Editing an antibody Fv against Q10081

The starting design was an antibody Fv, modelled against a helix and the adjoining loop of the protein with UniProt accession Q10081. All structures and outcomes here were computed rather than measured, with each effect judged by comparing predicted interfaces.

Target: MSNLEFVYKYFNSLDVKELYDIYLLRTNVFVVEQKCAYPEVDEIDLKCGHLMLRNANGKLVAYARLIPEQQQTVRIGRVVVDPDERKNGYGRKLMLQALETSKQEFSSSKTFVLSSQEYAQPLYRSVGFKKCSDAYLEDGIPHVEMRLEL

Starting design: VH: EVQLLESGGGLVQPGGSLRLSCAASGFTFSSYAMSWVRQAPGKGLEWVSVISGSGGDTYYADSVKGRFTISRDNSKNTLYLQMNSLRAEDTAVYYCARTEDTGYTYYHMDVWGQGTTVTVSS VL: QAVLTQPASLSASPGASASLTCTLRSGINVGTYRIYWYQQKPGSPPQYLLRYKSDEDEQQGSGVPSRFSGSKDASANAGILLISGLQSEDEADYYCMIWYSLAWVFGGGTKLTVL

Predicted complex (target, then binder):
């Protein structure tokens, strides 16, 4: 049995160490590893839920943000797994928990959306998302919209 | 004083229809989601349906989907339940309840009516 | 398989404590869910008692005595309603409830007898 723990907090309930851990993980992966030169921290972070996966040592090993949108929709974004923790199935566990948490914290949600790079599409398909747009640029990087309907 | 008063119950044959009403007073009706909950004689509680304050979002228990329709008229402070294709297992006391809604999350049912009885029998 | 399972009955003495359990179906993690508790006395509609997700996300119903409290047992995958200092008026049916799969779902209820 793994000692994994999911922690969900809306932005104003985060403590400063949680916020630090989130931004450390996001910047190390999206900015440093993926070399994406765009503003990683944005104002959406102030108005969404933050889902954290921690291991037994308290390390933040995976993260996603949950953004309520109009028309009973939740956007899942900034999906990330710590590079040293990959191949443990945490991406799939995170996405399954993100869906379940969204249904609890945004009770009327019926539609889940995300903007996916090419390499991540197989993960999202594995939990039920389907491509629903042509490619478009997001900060200069090709993405597709993916959707799951309940 | 916050009050909910159900009406429209009665005896109906299997396959028949019945419309329940719930008159609300003492609060801003359109600011709350509203639920129907039923209880068969000697049995536990079964949630039936909920409708958002605006009326735009509706949800149903699997046991009643396609047969029951929840609606509301905010100008009359009234909640409705249209029940079609009634079956013996729909026999119950039907409560309306005010449902906490924060705009994102539905919470508990804080105020309940006294109920109205529906009997489905040939 | 029922989504929520409650024991059908429980007895306890006046002044003692009662611990009422609400077990979630295998595959539904209690840690994610707010567990809502209702009390129903004979001949009356149910009354809201409290909800519990975590110590940081809980709420007592208006006028509900502090001797009623919520918690969870993660190893049993269960929500718990604790009633301390039992009084004769606590004899009632108790229901748990969760929001699951775009629906409210009630447990089967526990009849608490105060002897």
């Amino acid at each position: 049995m793994s000692n994994l723990e999911f922690v969900y907090k809306y932005f104003n309930s985060l403590d400063v160490k949680e916020l630090y851990d989130i931004y450390l993980l996001r910047t190390n992966v999206f900015v440093v590893e993926q070399k994406c030169a765009y503003p990683e921290v944005d104002e959406i972070d102030l108005k969404c839920g933050h889902l954290m996966l921690r291991n037994a040592n308290g390390k933040l090993v995976a993260y996603a943000r949950l953004i309520p949108e109009q028309q009973q929709t939740v956007r899942i974004g900034r999906v990330v797994v710590d590079p040293d923790e990959r191949k443990n199935g945490y991406g799939r566990k995170l996405m399954l928990q993100a869906l379940e948490t969204s249904k609890q914290e945004f009770s009327s949600s019926k539609t889940f959306v995300l903007s996916s790079q090419e390499y991540a599409q197989p993960l999202y398909r594995s939990v039920g998302f389907k491509k629903c747009s042509d490619a478009y640029l997001e900060d200069g990087i090709p993405h597709v919209e993916m959707r799951l309907e309940l | 004083e916050v009050q909910l008063l159900e009406s429209g119950g009665g005896l109906v044959q299997p396959g028949g229809s019945l419309r329940l009403s719930c008159a609300a007073s003492g609060f801003t009706f359109s600011s709350y989601a509203m639920s129907w909950v039923r209880q068969a004689p000697g049995k536990g509680l079964e949630w039936v349906s909920v409708i958002s304050g605006s009326g735009g979002d509706t949800y149903y228990a699997d046991s009643v989907k396609g047969r029951f329709t929840i609606s509301r008229d905010n100008s009359k402070n009234t909640l409705y339940l249209q029940m079609n294709s009634l079956r013996a297992e729909d026999t119950a006391v039907y409560y309306c309840a005010r449902t906490e809604d924060t705009g994102y999350t539905y919470y508990h049912m804080d105020v309940w009516g006294q109920g109205t009885t529906v009997t489905v029998s040939s | 398989q029922a989504v929520l399972t409650q024991p059908a009955s429980l007895s306890a003495s006046p002044g003692a404590s009662a611990s009422l359990t609400c077990t979630l179906r295998s595959g539904i993690n209690v840690g994610t869910y707010r567990i809502y508790w209702y009390q129903q006395k004979p001949g009356s509609p149910p009354q809201y008692l409290l909800r519990y997700k975590s110590d940081e996300d809980e709420q007592q119903g208006s006028g509900v005595p502090s001797r009623f409290s919520g918690s969870k047992d993660a190893s049993a995958n269960a929500g718990i309603l604790l009633i301390s200092g039992l009084q004769s008026e606590d004899e009632a049916d108790y229901y748990c409830m969760i929001w699951y799969s775009l629906a409210w779902v009630f447990g089967g209820g526990t009849k608490l007898t105060v002897l």

Binder residues are marked HC (heavy chain) or LC (light chain), and unmarked residues belong to the target. Numbering is sequential along each chain.

Along the helix, LC T32 and LC Y33 hydrogen-bonded to Q97 and E100, while LC R34 and LC K53 formed salt bridges with E105. HC Y104 rested against P68 and F106, and it joined HC Y106 and LC W99 in holding S107 in the loop. HC D57 and HC Y59 bonded to Q72.

Step 1 made HC D57Y/Y59H and LC Y33K/K53R, and ranked far lower. The original residues had supplied hydrogen bonds to Q72, S108 and E100, plus a salt bridge to E105. The variant could not be placed reliably, so its new contacts were unknown.

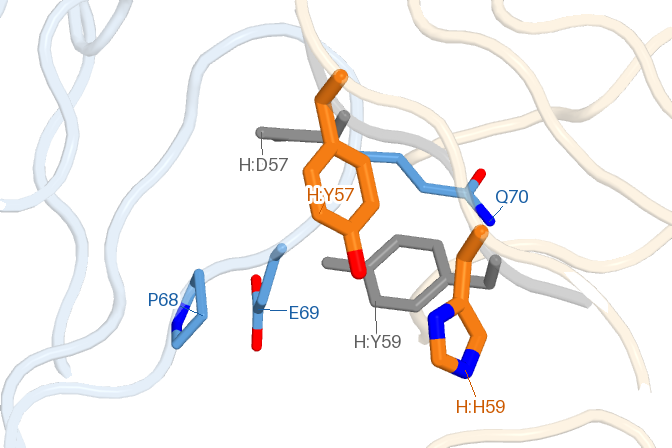
HC D57Y/Y59H near target P68, E69 and Q70, with the old binder laid onto the new pose, old side chains in gray, new ones in orange and target residues in blue. The close-ups each come from a single predicted structure, whose polar contacts are dashed; some don't hold up in repeat predictions, and the text doesn't count them.

Step 2, HC D57L/T58E/Y104L with LC T32N, was strongly disfavored by the calculation. It removed the aromatic ring lying against P68 and F106 and changed partners of Q72 and Q97. The pose was again uncertain, no single edit could be blamed, and the start remained the working design.

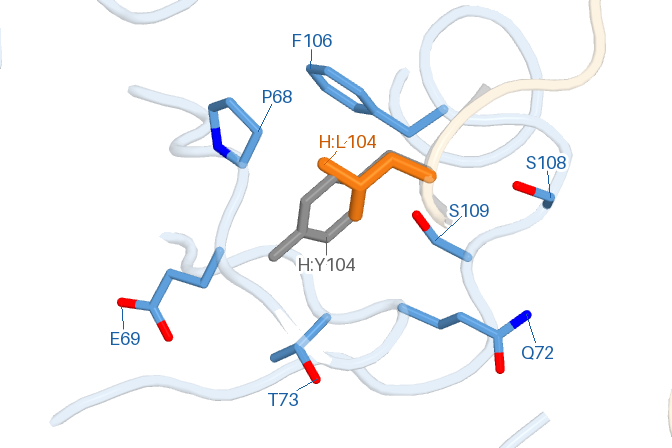
HC Y104L near target P68 and F106, with the old binder laid onto the new pose.

Step 3 combined HC G56D/D57S with LC E56S/L102F and ranked higher. Leucine at LC 102 had leaned only on K110, whereas phenylalanine also reached K103 and L150. A broad ring plausibly suited this patch of leucine and lysine, since lysine's long stem is nonpolar, though the edit was not tested alone. The hydrogen bonds to Q72 disappeared, suggesting they were dispensable. All four edits were kept.

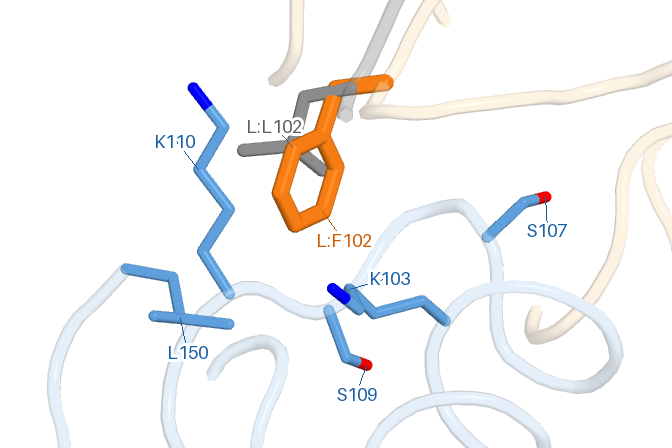
LC L102F among target K103, K110 and L150.

In step 4, HC V50I with LC F102L ranked slightly worse and was dropped. HC 50 made no lasting target contact either way, while the restored leucine gave up K103 and L150. That fitted a preference for a ring at LC 102.

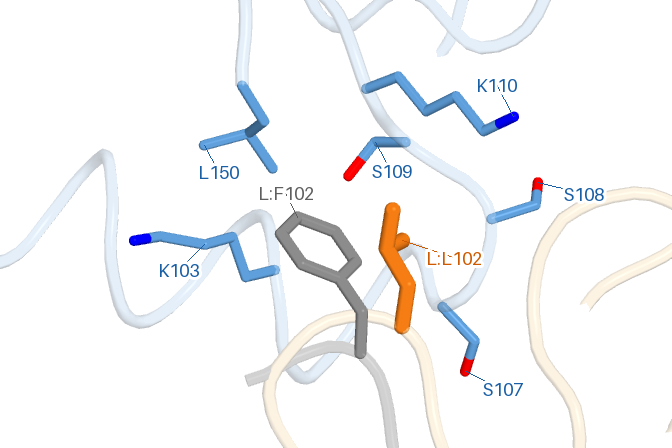
LC F102L among target K103, K110 and L150.

Step 5, HC T99G alone, was slightly favored and entered the working design. Neither residue engaged the target. Elsewhere, HC Y59 and HC Y106 gained hydrogen bonds to S108, while contacts with K103 were lost. Glycine may have let its loop settle differently, but the contacts offered no direct explanation.

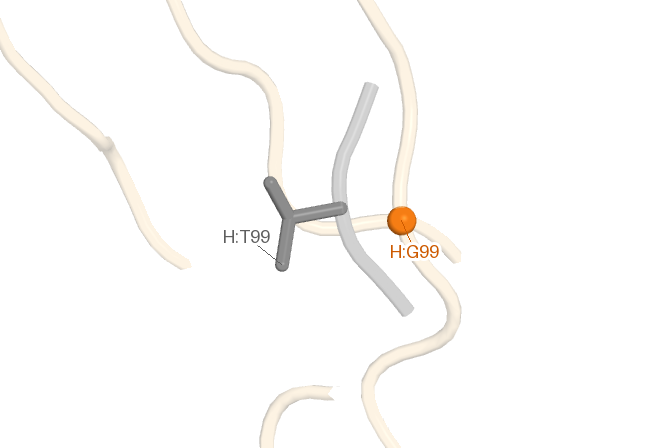
HC T99G, with no target residue close enough to draw.

Step 6 tried HC V50L/G99T with LC S101T and ranked about the same. None of these positions held the target before or after, and nearby contacts with S108 were merely reshuffled. The working design stayed as it was.

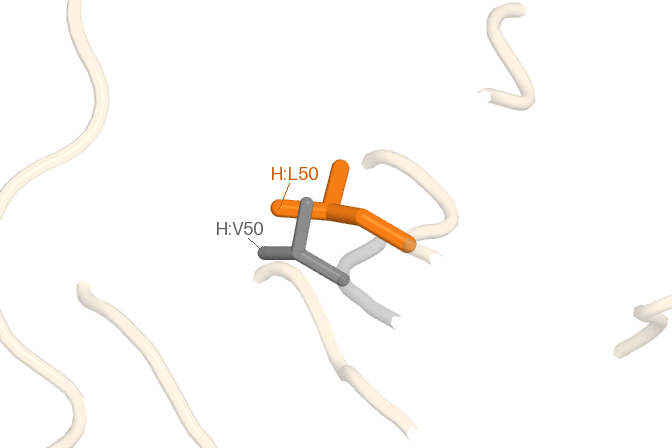
HC V50L, with no target residue close enough to draw.

Step 7, LC S56Q/D57N, was expected to give a much weaker binder and was discarded. LC S56 had brushed K9, and LC D57 had sat near E105, another negative charge. Neither replacement kept a steady contact. Removing a repulsion would ordinarily help, so the contacts did not readily explain the loss. LC R34 gained bonds to Q104, raising the possibility that the aspartate had helped position the binder's positive side chains.

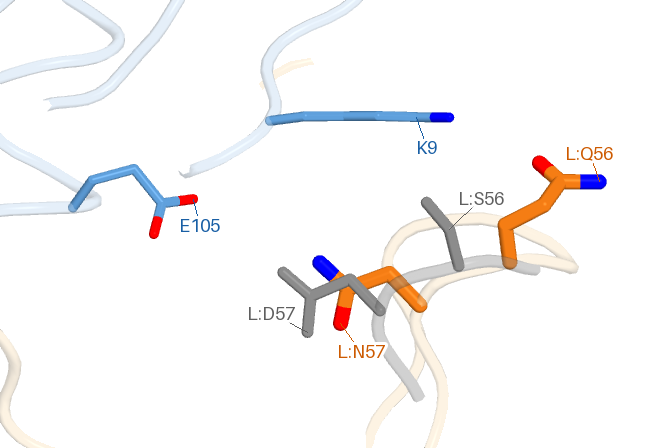
LC S56Q/D57N beside target K9 and E105.

With HC V50I/G99T and LC S101T, step 8 left the ranking essentially unchanged and was not kept. Old and new side chains alike stayed off the target. HC Y59 lost a hydrogen bond to S108 at no evident cost.

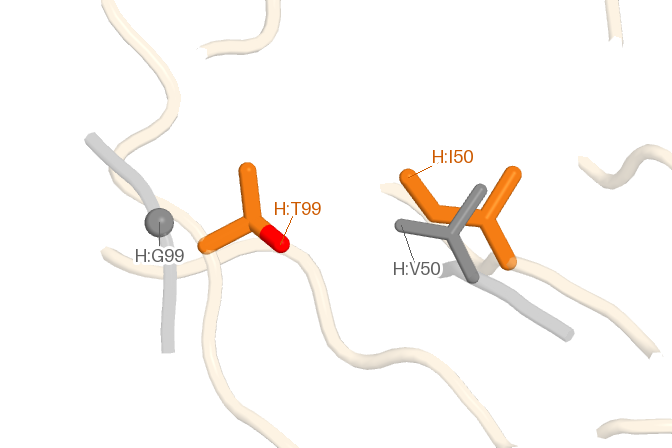
HC V50I/G99T, with no target residue close enough to draw.

Step 9 introduced HC Y104N and LC T32R/D57H, ranked far worse, and was set aside. The replaced residues had faced P68, F106 and the helix, and no trustworthy pose emerged without them. Each position had figured in an earlier large loss, but always alongside other edits, so their shares remained unresolved.

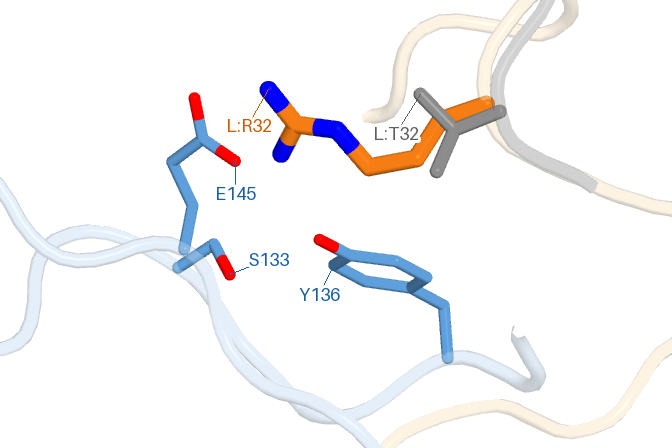
LC T32R near target S133, Y136 and E145, with the old binder laid onto the new pose.

Step 10, HC V50I/G99T/E100I with LC F102Y, was expected to yield a stronger binder and became the working design. Tyrosine kept the ring against S109, K110 and L150, traded S108 for K103 and S107, and added a hydrogen bond to the S109 backbone. Its hydroxyl was a plausible source of the gain. The HC positions made no steady target contact, although an indirect benefit, such as from removing the charge at HC 100, could not be excluded.

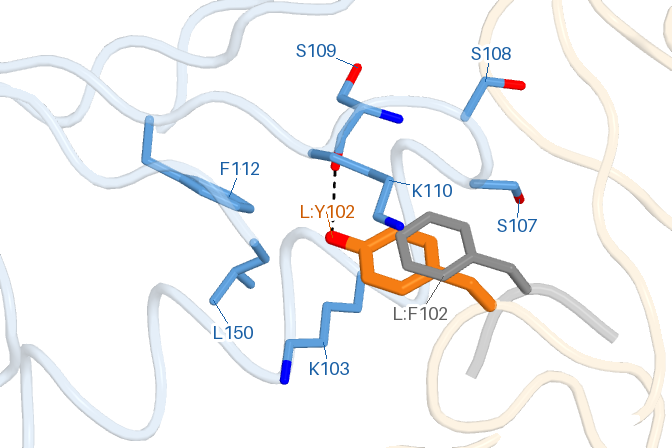
LC F102Y among target K103, S107, S109, K110 and L150.

The lone edit of step 11, LC S101N, ranked slightly higher and was carried forward. Serine had made no lasting contact, whereas the longer asparagine just grazed K103. That extra reach may have accounted for the small gain.

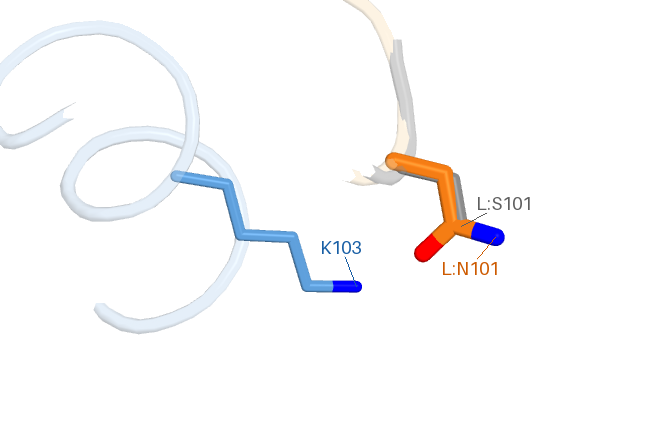
LC S101N beside target K103.

Step 12, HC I50L, came out about level, so isoleucine stayed. Neither isomer engaged the target. HC Y59 lost its hold on S108 and K110 while other contacts formed, suggesting that this part of the interface could rearrange cheaply.

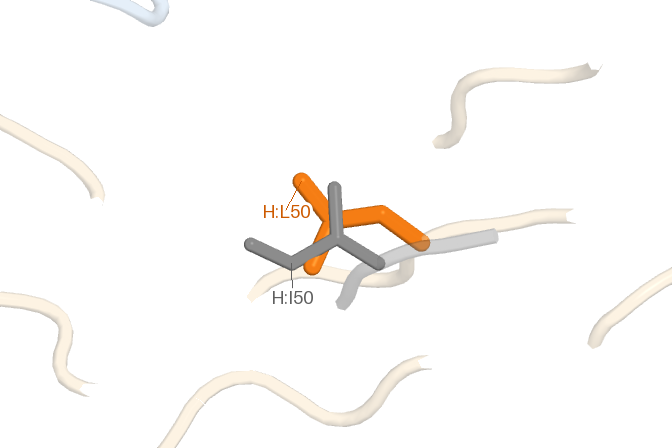
HC I50L, with no target residue close enough to draw.

In step 13, LC E58K/N101S was slightly disfavored and was not adopted. The charge reversal at LC 58 involved no steady target contact, while serine lost the light touch on K103. Undoing step 11 could have been enough to explain the dip.

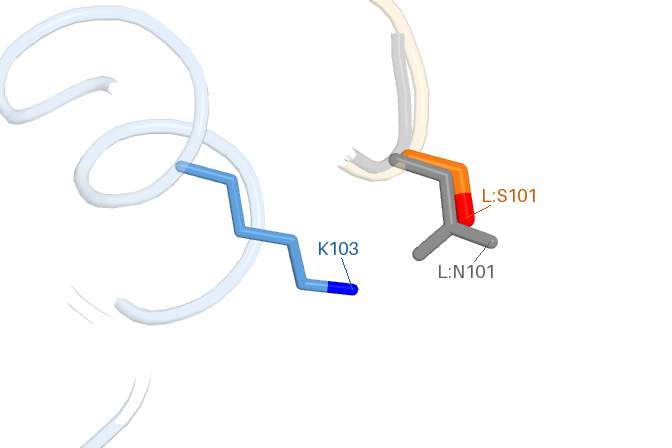
LC N101S beside target K103.

Step 14 made HC Y59S, which ranked better and was kept. The tyrosine had lain against S108 and K110 and bonded to the S108 backbone, yet serine made no lasting contact at all. The contacts did not explain the improvement. Perhaps the smaller residue eased crowding around a target loop that LC Y102 now also held.

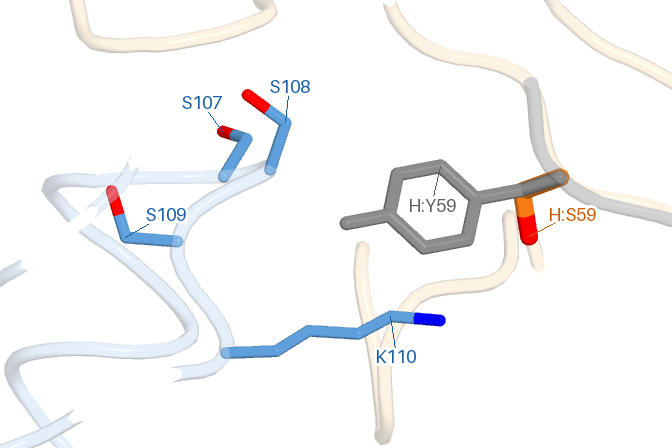
HC Y59S beside target S107, S108, S109 and K110.

The design from step 14 was the best overall, ranking far above the start with a confidently predicted interface. It carried HC V50I/G56D/D57S/Y59S/E100I and LC E56S/S101N/L102Y, with HC 99 back at threonine.

Final design: VH: EVQLLESGGGLVQPGGSLRLSCAASGFTFSSYAMSWVRQAPGKGLEWVSIISGSGDSTSYADSVKGRFTISRDNSKNTLYLQMNSLRAEDTAVYYCARTIDTGYTYYHMDVWGQGTTVTVSS VL: QAVLTQPASLSASPGASASLTCTLRSGINVGTYRIYWYQQKPGSPPQYLLRYKSDSDEQQGSGVPSRFSGSKDASANAGILLISGLQSEDEADYYCMIWYNYAWVFGGGTKLTVL

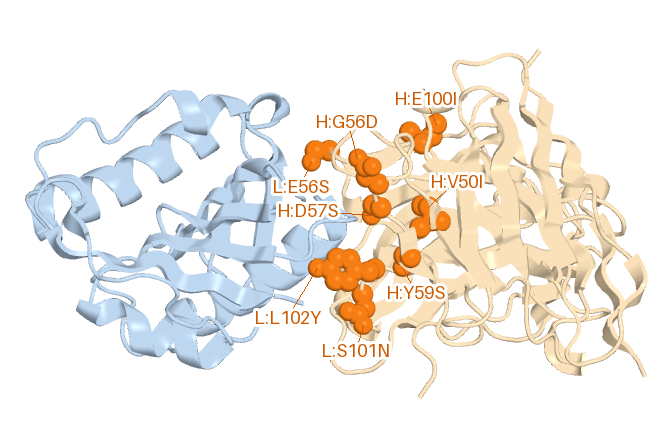
The final complex, with the target in pale blue, the binder in pale orange and side chains that differ from the start as orange spheres.

The predictions favored a binder that held the target from Q97 to K110 with two kinds of chemistry. The helix took polar partners: LC T32 and LC Y33 for Q97 and E100, and positive LC R34 and LC K53 for E105, whose backbone bonded to HC T105. The loop took aromatic residues that also formed hydrogen bonds: HC Y104, HC Y106 and LC W99 around S107, and a ring at LC 102, tyrosine in the best design, against K103, K110 and L150. Several of these were never edited, so their importance was inferred from contacts alone.

In this setting, single edits favored a small serine at HC 59 and, slightly, asparagine at LC 101, while bonds to Q72 appeared optional. The changes to avoid were the combinations that replaced HC Y104 or the LC partners of the helix, and LC S56Q/D57N, which removed an apparent charge clash yet ranked far lower.